Q: What is the starting design, and how does it sit on its target?

A: It is a nanobody, numbered sequentially along its chain, against a DUF982 domain-containing protein from a Neorhizobium species. Structures and outcomes alike come from computation, not from binding measurements.

Target: MDNPKVATVKVRLPGEGAYRELTSIVDLADALMKEWPFEGSSPARYRARVKCLDAMNGLCGPEDARTAFIAACREAGIDFVSGWSVCLKRRSEF

Starting nanobody: QVQLVESGGGLVQAEGSLRLSCLVSGDTRVYFNVGWYRQAPGKQREFVARILLGRRIDYADSVRGRFTISKDNSKKTLYLQMGSLQPEDTAVYYCRLEVGDSYWGQGTQVTVSS

The nanobody lies across target helices. Its CDR1 residue Phe32 rests on target Ala29, Leu32, Met33 and Arg49, while its CDR2 residue Leu53 covers a hydrophobic patch spanning target Ile25, Val26, Ala29, Cys52, Leu53 and Met56. Binder Arg50 and Arg56 form salt bridges with target Asp30, and binder Glu98 in CDR3 forms one with target Arg49. Each variant is compared with the template, the best design so far, and every swap is in the nanobody.

Q: What does Gly100Arg/Asp101Gly do in CDR3?

A: The predicted effect is strongly negative. Gly100 only grazes target Tyr46, Arg49 and Val50, and Asp101 leans on that tyrosine. The variant has no reliable pose. Adding a positive charge and removing a negative one near target Arg49 may be unfavorable, but the swaps cannot be separated.

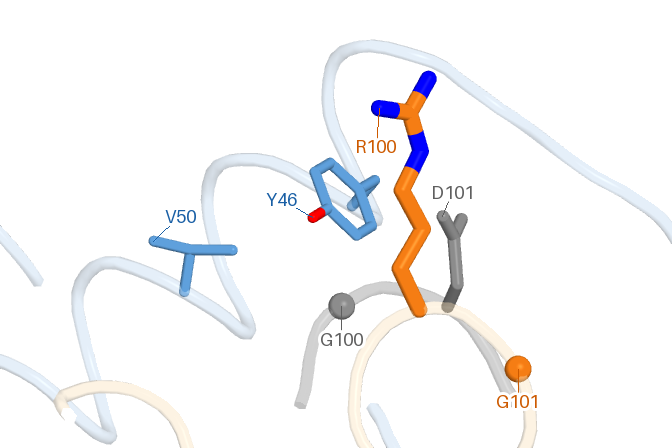
Gly100Arg/Asp101Gly near target Tyr46 and Val50, with old side chains gray, new ones orange and target residues blue. Only one of the repeated predictions is pictured each time, with dashes for its possible hydrogen bonds; only those that persist from model to model count as bonds in the text.

Q: And Phe32Leu/Gly100Arg?

A: It underperforms badly in silico, with no dependable placement. Leucine stays hydrophobic but gives up the ring that CDR1 lays against target Ala29 and Met33. Arg100 is also present, so either swap could be responsible.

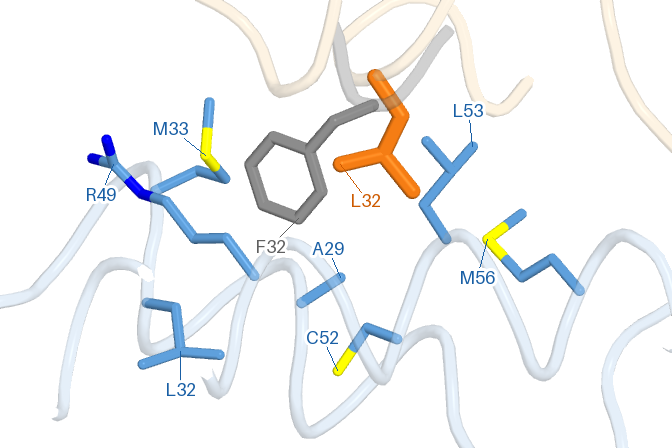
Phe32Leu among target Ala29, Leu32, Met33 and Arg49.

Q: How does Asp58Glu fare in CDR2?

A: It is expected to hurt. Asp58 sits near target Asp30, a like charge. Glutamate keeps that charge on a longer arm and might worsen the repulsion, though the pose is too uncertain to tell.

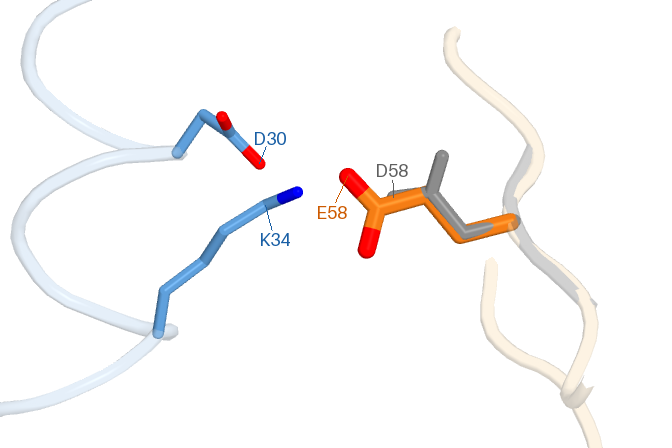
Asp58Glu laid onto the template's pose, near target Asp30 and Lys34.

Q: What about Phe32Arg?

A: This is a much poorer predicted binder, and it finds no convincing pose. A charged group replaces a ring in largely nonpolar surroundings, next to the positive target Arg49, which plausibly makes a poor match.

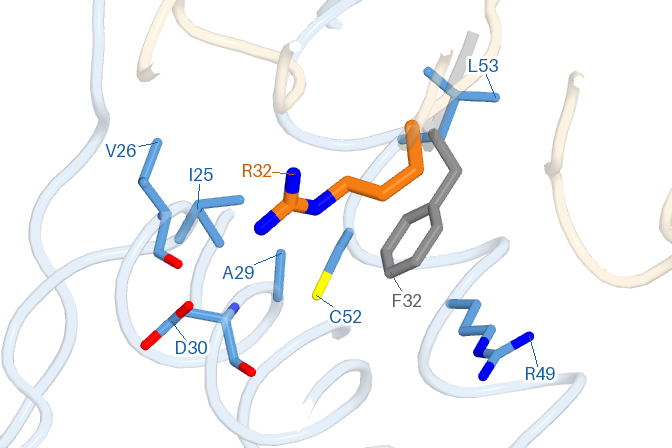
Phe32Arg laid onto the template's pose, near target Ala29, Asp30 and Arg49.

Q: How does Arg29His/Arg50Leu compare?

A: It is predicted to destabilize the complex. Arg29 in CDR1 has no lasting contact, whereas Arg50 in CDR2 pairs with target Asp30 and touches target Met33. Leucine cannot make that salt bridge, which is the likelier cause, but the swaps come together and the new pose is unresolved.

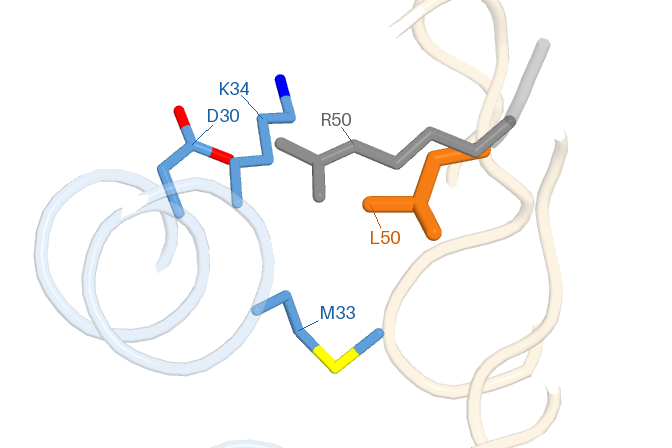
Arg50Leu beside target Asp30, Met33 and Lys34.

Q: What comes of Val30Ile/Phe32Leu in CDR1?

A: It is expected to hurt considerably. Val30 touches target Leu53, and Phe32 lies on the neighboring surface around target Ala29. Both replacements are hydrophobic, yet no clear pose emerges, so shape may matter as much as hydrophobicity here.

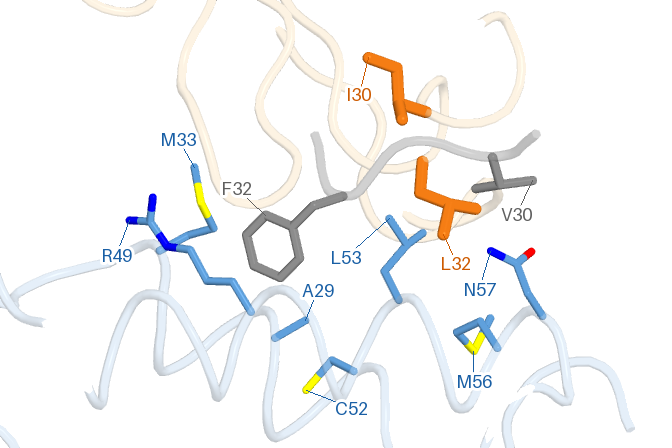
Val30Ile/Phe32Leu laid onto the template's pose, near target Ala29, Met33, Arg49 and Leu53.

Q: And Glu98Trp in CDR3?

A: The predicted effect is negative and large. Glu98 rests on target Met33 and pairs with target Arg49. Tryptophan removes the charge and adds bulk, either of which could explain why the variant has no reliable placement.

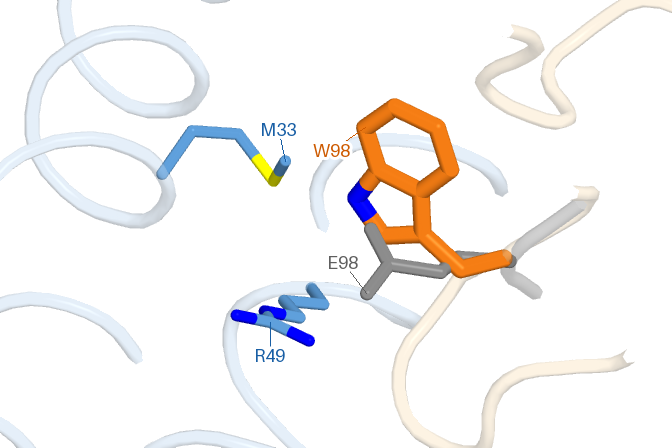
Glu98Trp laid onto the template's pose, beside target Met33 and Arg49.

Q: What does Leu53Ile do in CDR2?

A: It underperforms by a wide margin in silico. Binder Leu53 fits the patch between target Ile25 and Met56. Isoleucine is the same size but branches nearer the backbone, which may spoil the fit, although its own contacts cannot be established.

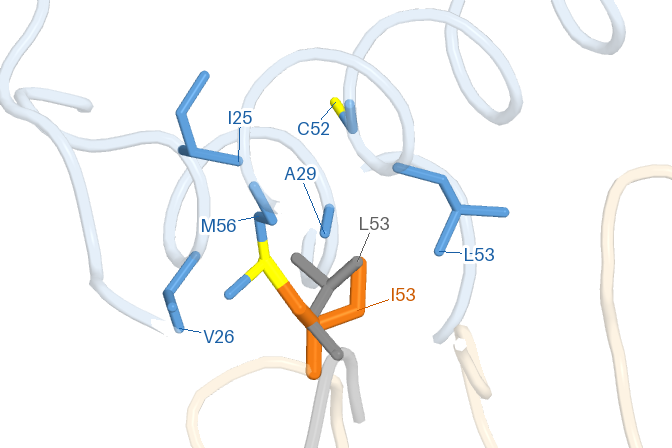
Leu53Ile against target Ile25, Val26, Ala29, Cys52, Leu53 and Met56.

Q: How does Arg56His fare, also in CDR2?

A: It outperforms the template in silico and takes its place. Arg56 forms a salt bridge with target Asp30, whereas His56 lies against target Val26. The bridge from binder Glu98 to target Arg49 also disappears. A compact ring on a nonpolar side chain may be worth more here than another arginine on an aspartate already paired with binder Arg50.

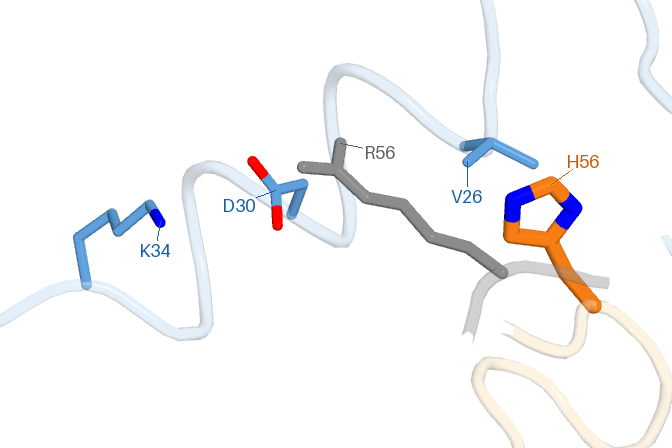
Arg56His near target Val26, Asp30 and Lys34.

Q: What about Glu98Asp?

A: It is predicted to stabilize the complex, and is carried forward. In the His56 template, Glu98 touches target Met33 and Arg49 without a salt bridge. Asp98 keeps the methionine contact and restores the bridge, suggesting that the shorter side chain positions its charge better.

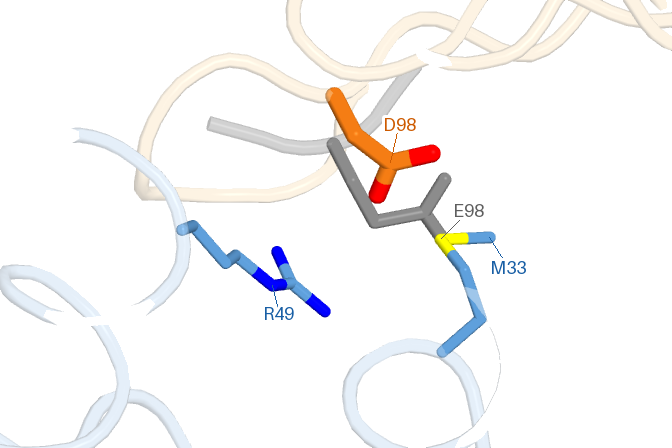
Glu98Asp beside target Met33 and Arg49.

Q: And Phe32Ile/Val99Tyr?

A: This is a better predicted binder and becomes the template. In CDR1, Ile32 keeps the contacts with target Ala29, Met33 and Arg49 but no longer reaches target Leu32. In CDR3, Val99 merely brushes target Arg49, while Tyr99 spreads over target Tyr46, Val50 and Leu53.

Elsewhere, binder Arg55 trades a hydrogen bond to the backbone of target Met56 for a salt bridge with target Asp2, and binder Gly100 loses a backbone hydrogen bond to target Arg49. Binder Leu52 gains contact with target Asp30, as does binder Asp101 with target Tyr46. The added aromatic packing is a plausible source of the gain, but neither swap is tested alone.

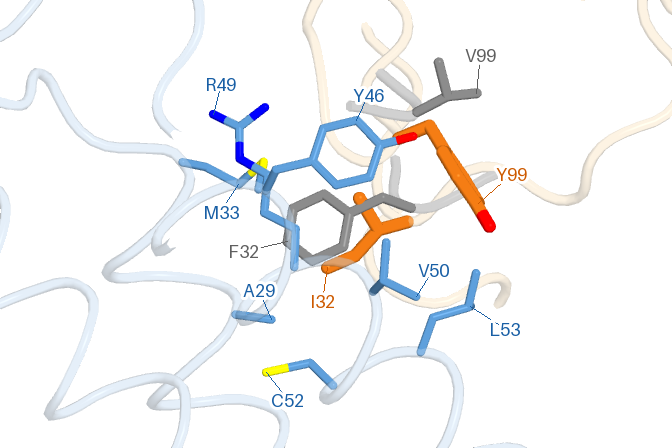
Phe32Ile/Val99Tyr against target Ala29, Met33, Tyr46, Arg49, Val50 and Leu53.

Q: What does Gly54Ser do in CDR2?

A: It is expected to hurt greatly. Gly54 makes no consistent contact, and the variant has no trustworthy pose, so contacts offer no explanation. Glycine may permit a backbone turn that positions binder Leu53 next door.

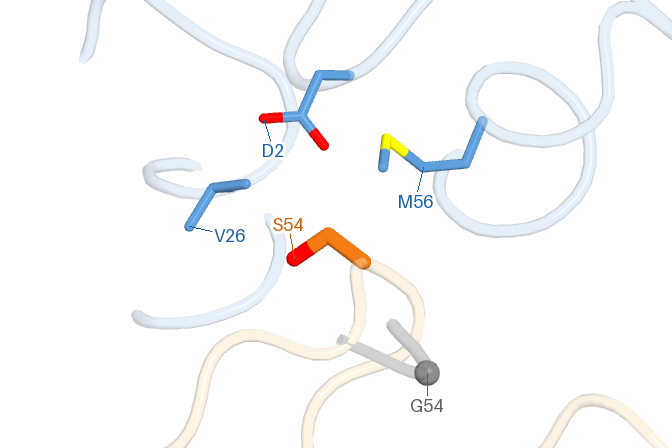
Gly54Ser laid onto the template's pose, near target Asp2, Val26 and Met56.

Q: And the combination Gly54Ser/Gly100Tyr?

A: It is predicted to destabilize the complex severely. The nanobody shifts, with Ser54 hydrogen bonding to target Asp30. Tyr100, replacing a glycine that hardly touches the target, lies on target Val50 and Leu53 and hydrogen bonds to target Asp54 and Asn57. However, binder Arg50 loses its salt bridge to target Asp30, binder Leu52 leaves target Ala29, and binder Val30 moves from target Leu53 to Met56. The new contacts apparently do not repay those losses.

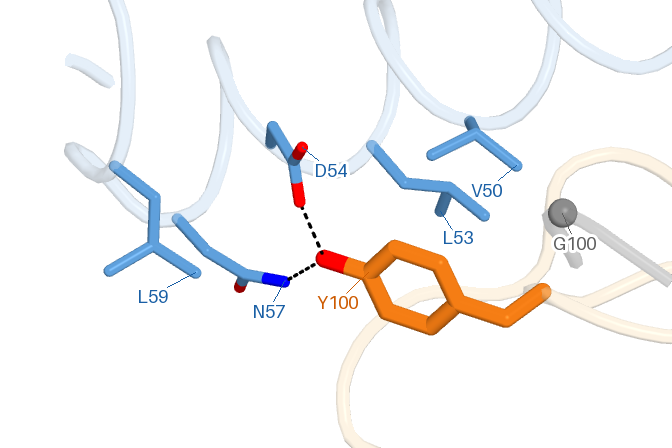
Gly100Tyr near target Val50, Leu53, Asp54 and Asn57, with the old binder laid onto the new pose.

Q: How does Gly100Tyr fare alone?

A: It is a far poorer predicted binder. Tyr100 reaches target Ser41 and Tyr46, and its backbone hydrogen bonds to target Arg49. Despite other added contacts, binder Leu53 loses target Ile25 and Val26, and binder Val30 loses target Leu53. Bulk at this position may pull the other loops off the hydrophobic patch.

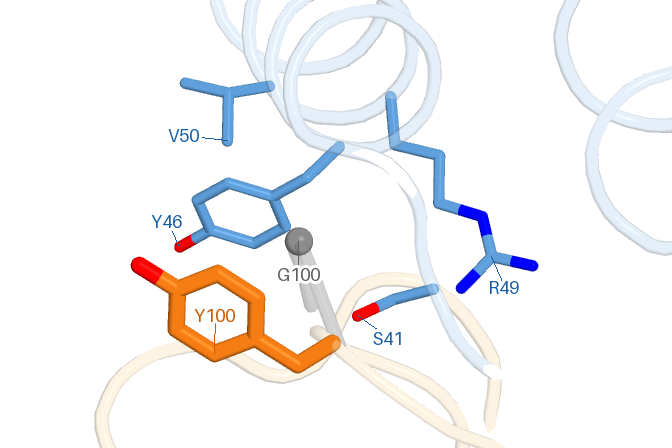
Gly100Tyr near target Ser41, Tyr46, Arg49 and Val50.

Q: What about Asn33Lys in CDR1?

A: The predicted effect is sharply negative. Both side chains touch target Met33, but the variant loses the contact between binder Tyr99 and target Tyr46. A long, charged lysine may disturb the neighboring CDR3, though the contacts only partly explain so large a drop.

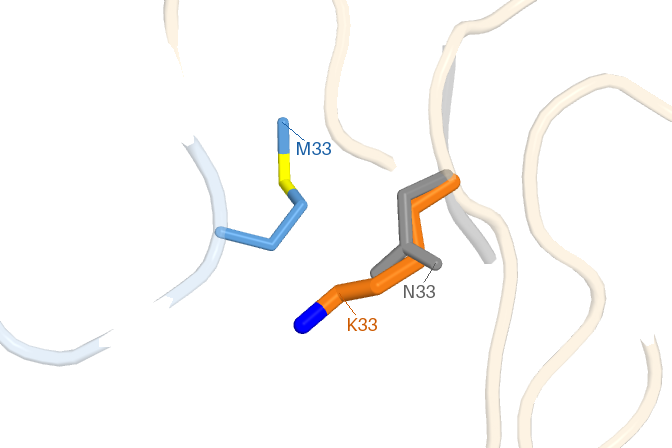
Asn33Lys beside target Met33.

Q: What happens with Asp98Glu?

A: It underperforms heavily in silico. Asp98 touches target Met33 and pairs with target Arg49, while the glutamate version has no dependable pose. The charge is unchanged, so this again points to side-chain length.

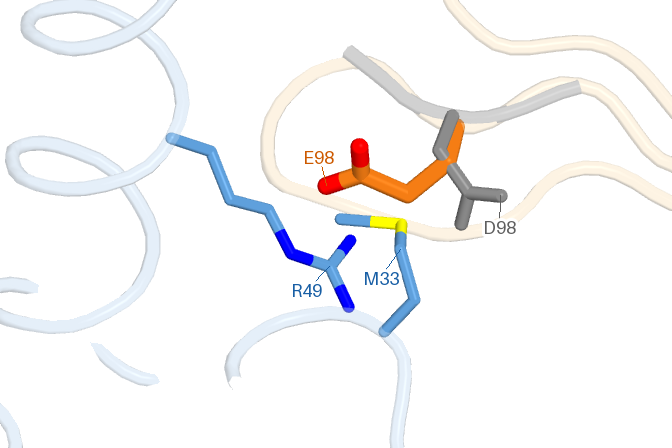
Asp98Glu laid onto the template's pose, beside target Met33 and Arg49.

Q: And Ser102Tyr in CDR3?

A: It is expected to hurt substantially. Ser102 hydrogen bonds to target Arg49, whereas Tyr102 makes no lasting contact. Binder Arg55 also exchanges its salt bridge with target Asp2 for a hydrogen bond to target Asn57, and binder Leu52 leaves target Asp30. Tyrosine has a hydroxyl too, but probably holds it too far out to replace serine's.

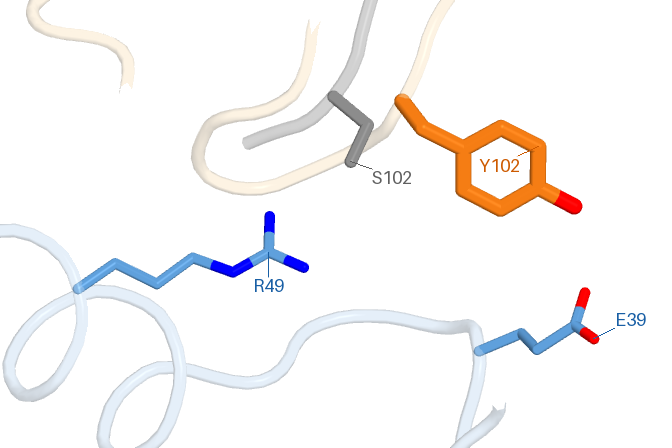
Ser102Tyr near target Glu39 and Arg49.

Q: What does Val30Ile do by itself?

A: It is predicted to destabilize the complex markedly. Val30 in CDR1 rests on target Leu53, and with isoleucine no clear pose remains. There may be little room for an extra carbon, which would also fit the result for Val30Ile/Phe32Leu.

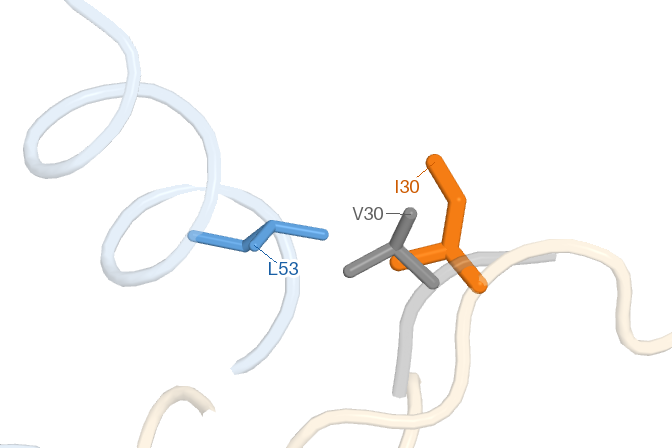
Val30Ile beside target Leu53.

Q: How does Tyr99Lys/Gly100Tyr compare?

A: It is a poorer predicted binder. Lys99 gives up the ring's contacts with target Tyr46, Val50 and Leu53. Tyr100 takes up target Tyr46, and both new residues hydrogen bond to target Arg49 through their backbones. The salt bridges from binder Asp98 to target Arg49 and from binder Arg55 to target Asp2 are lost. Moving the ring one place along does not seem to reproduce its role.

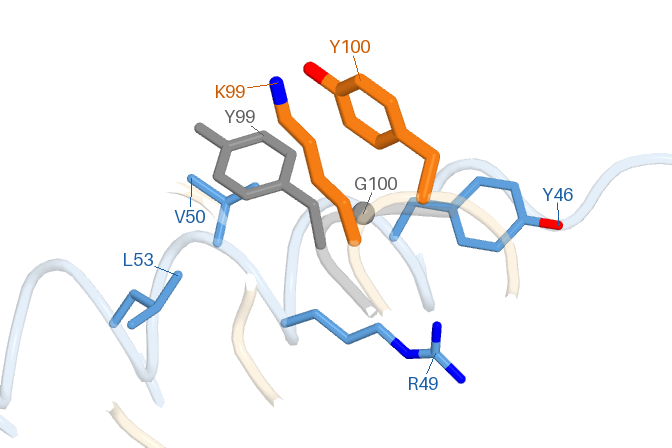
Tyr99Lys/Gly100Tyr near target Tyr46, Arg49, Val50 and Leu53.

Q: Which design comes out best overall?

A: The one carrying Phe32Ile/Arg56His/Glu98Asp/Val99Tyr. It is a far better predicted binder than the start, although its modelled interface is only moderately certain.

Final nanobody: QVQLVESGGGLVQAEGSLRLSCLVSGDTRVYINVGWYRQAPGKQREFVARILLGRHIDYADSVRGRFTISKDNSKKTLYLQMGSLQPEDTAVYYCRLDYGDSYWGQGTQVTVSS

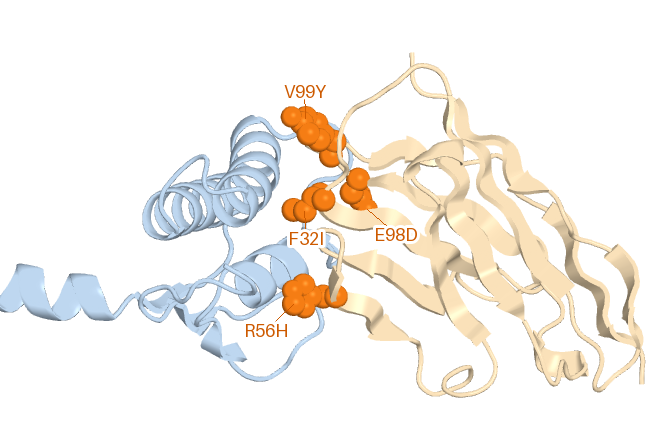
The final complex, with the target pale blue, the binder pale orange and side chains that differ from the start as orange spheres.

Q: What does this target want from a binder?

A: The predictions favor closely fitted nonpolar side chains on its helices. Binder Leu53 covers the patch around target Ile25, Val26 and Met56, binder Val30 touches target Leu53, and binder His56 rests on target Val26. Binder Ile32 lies on target Ala29 and Met33, and binder Tyr99 on target Tyr46, Val50 and Leu53, though those swaps are supported only as a pair.

Around that packing, they favor well-placed polar partners: binder Arg50 for target Asp30, binder Arg55 for target Asp2, and the short binder Asp98 and Ser102 for target Arg49.

In the binder, they argue against isoleucine at 30 or 53, arginine at 32, lysine at 33, glutamate at 58, longer side chains at 98, tyrosine at 102, and replacing the glycines at 54 and 100. Even conservative swaps can be costly here, and new contacts are not expected to help when they displace the existing packing and salt bridges.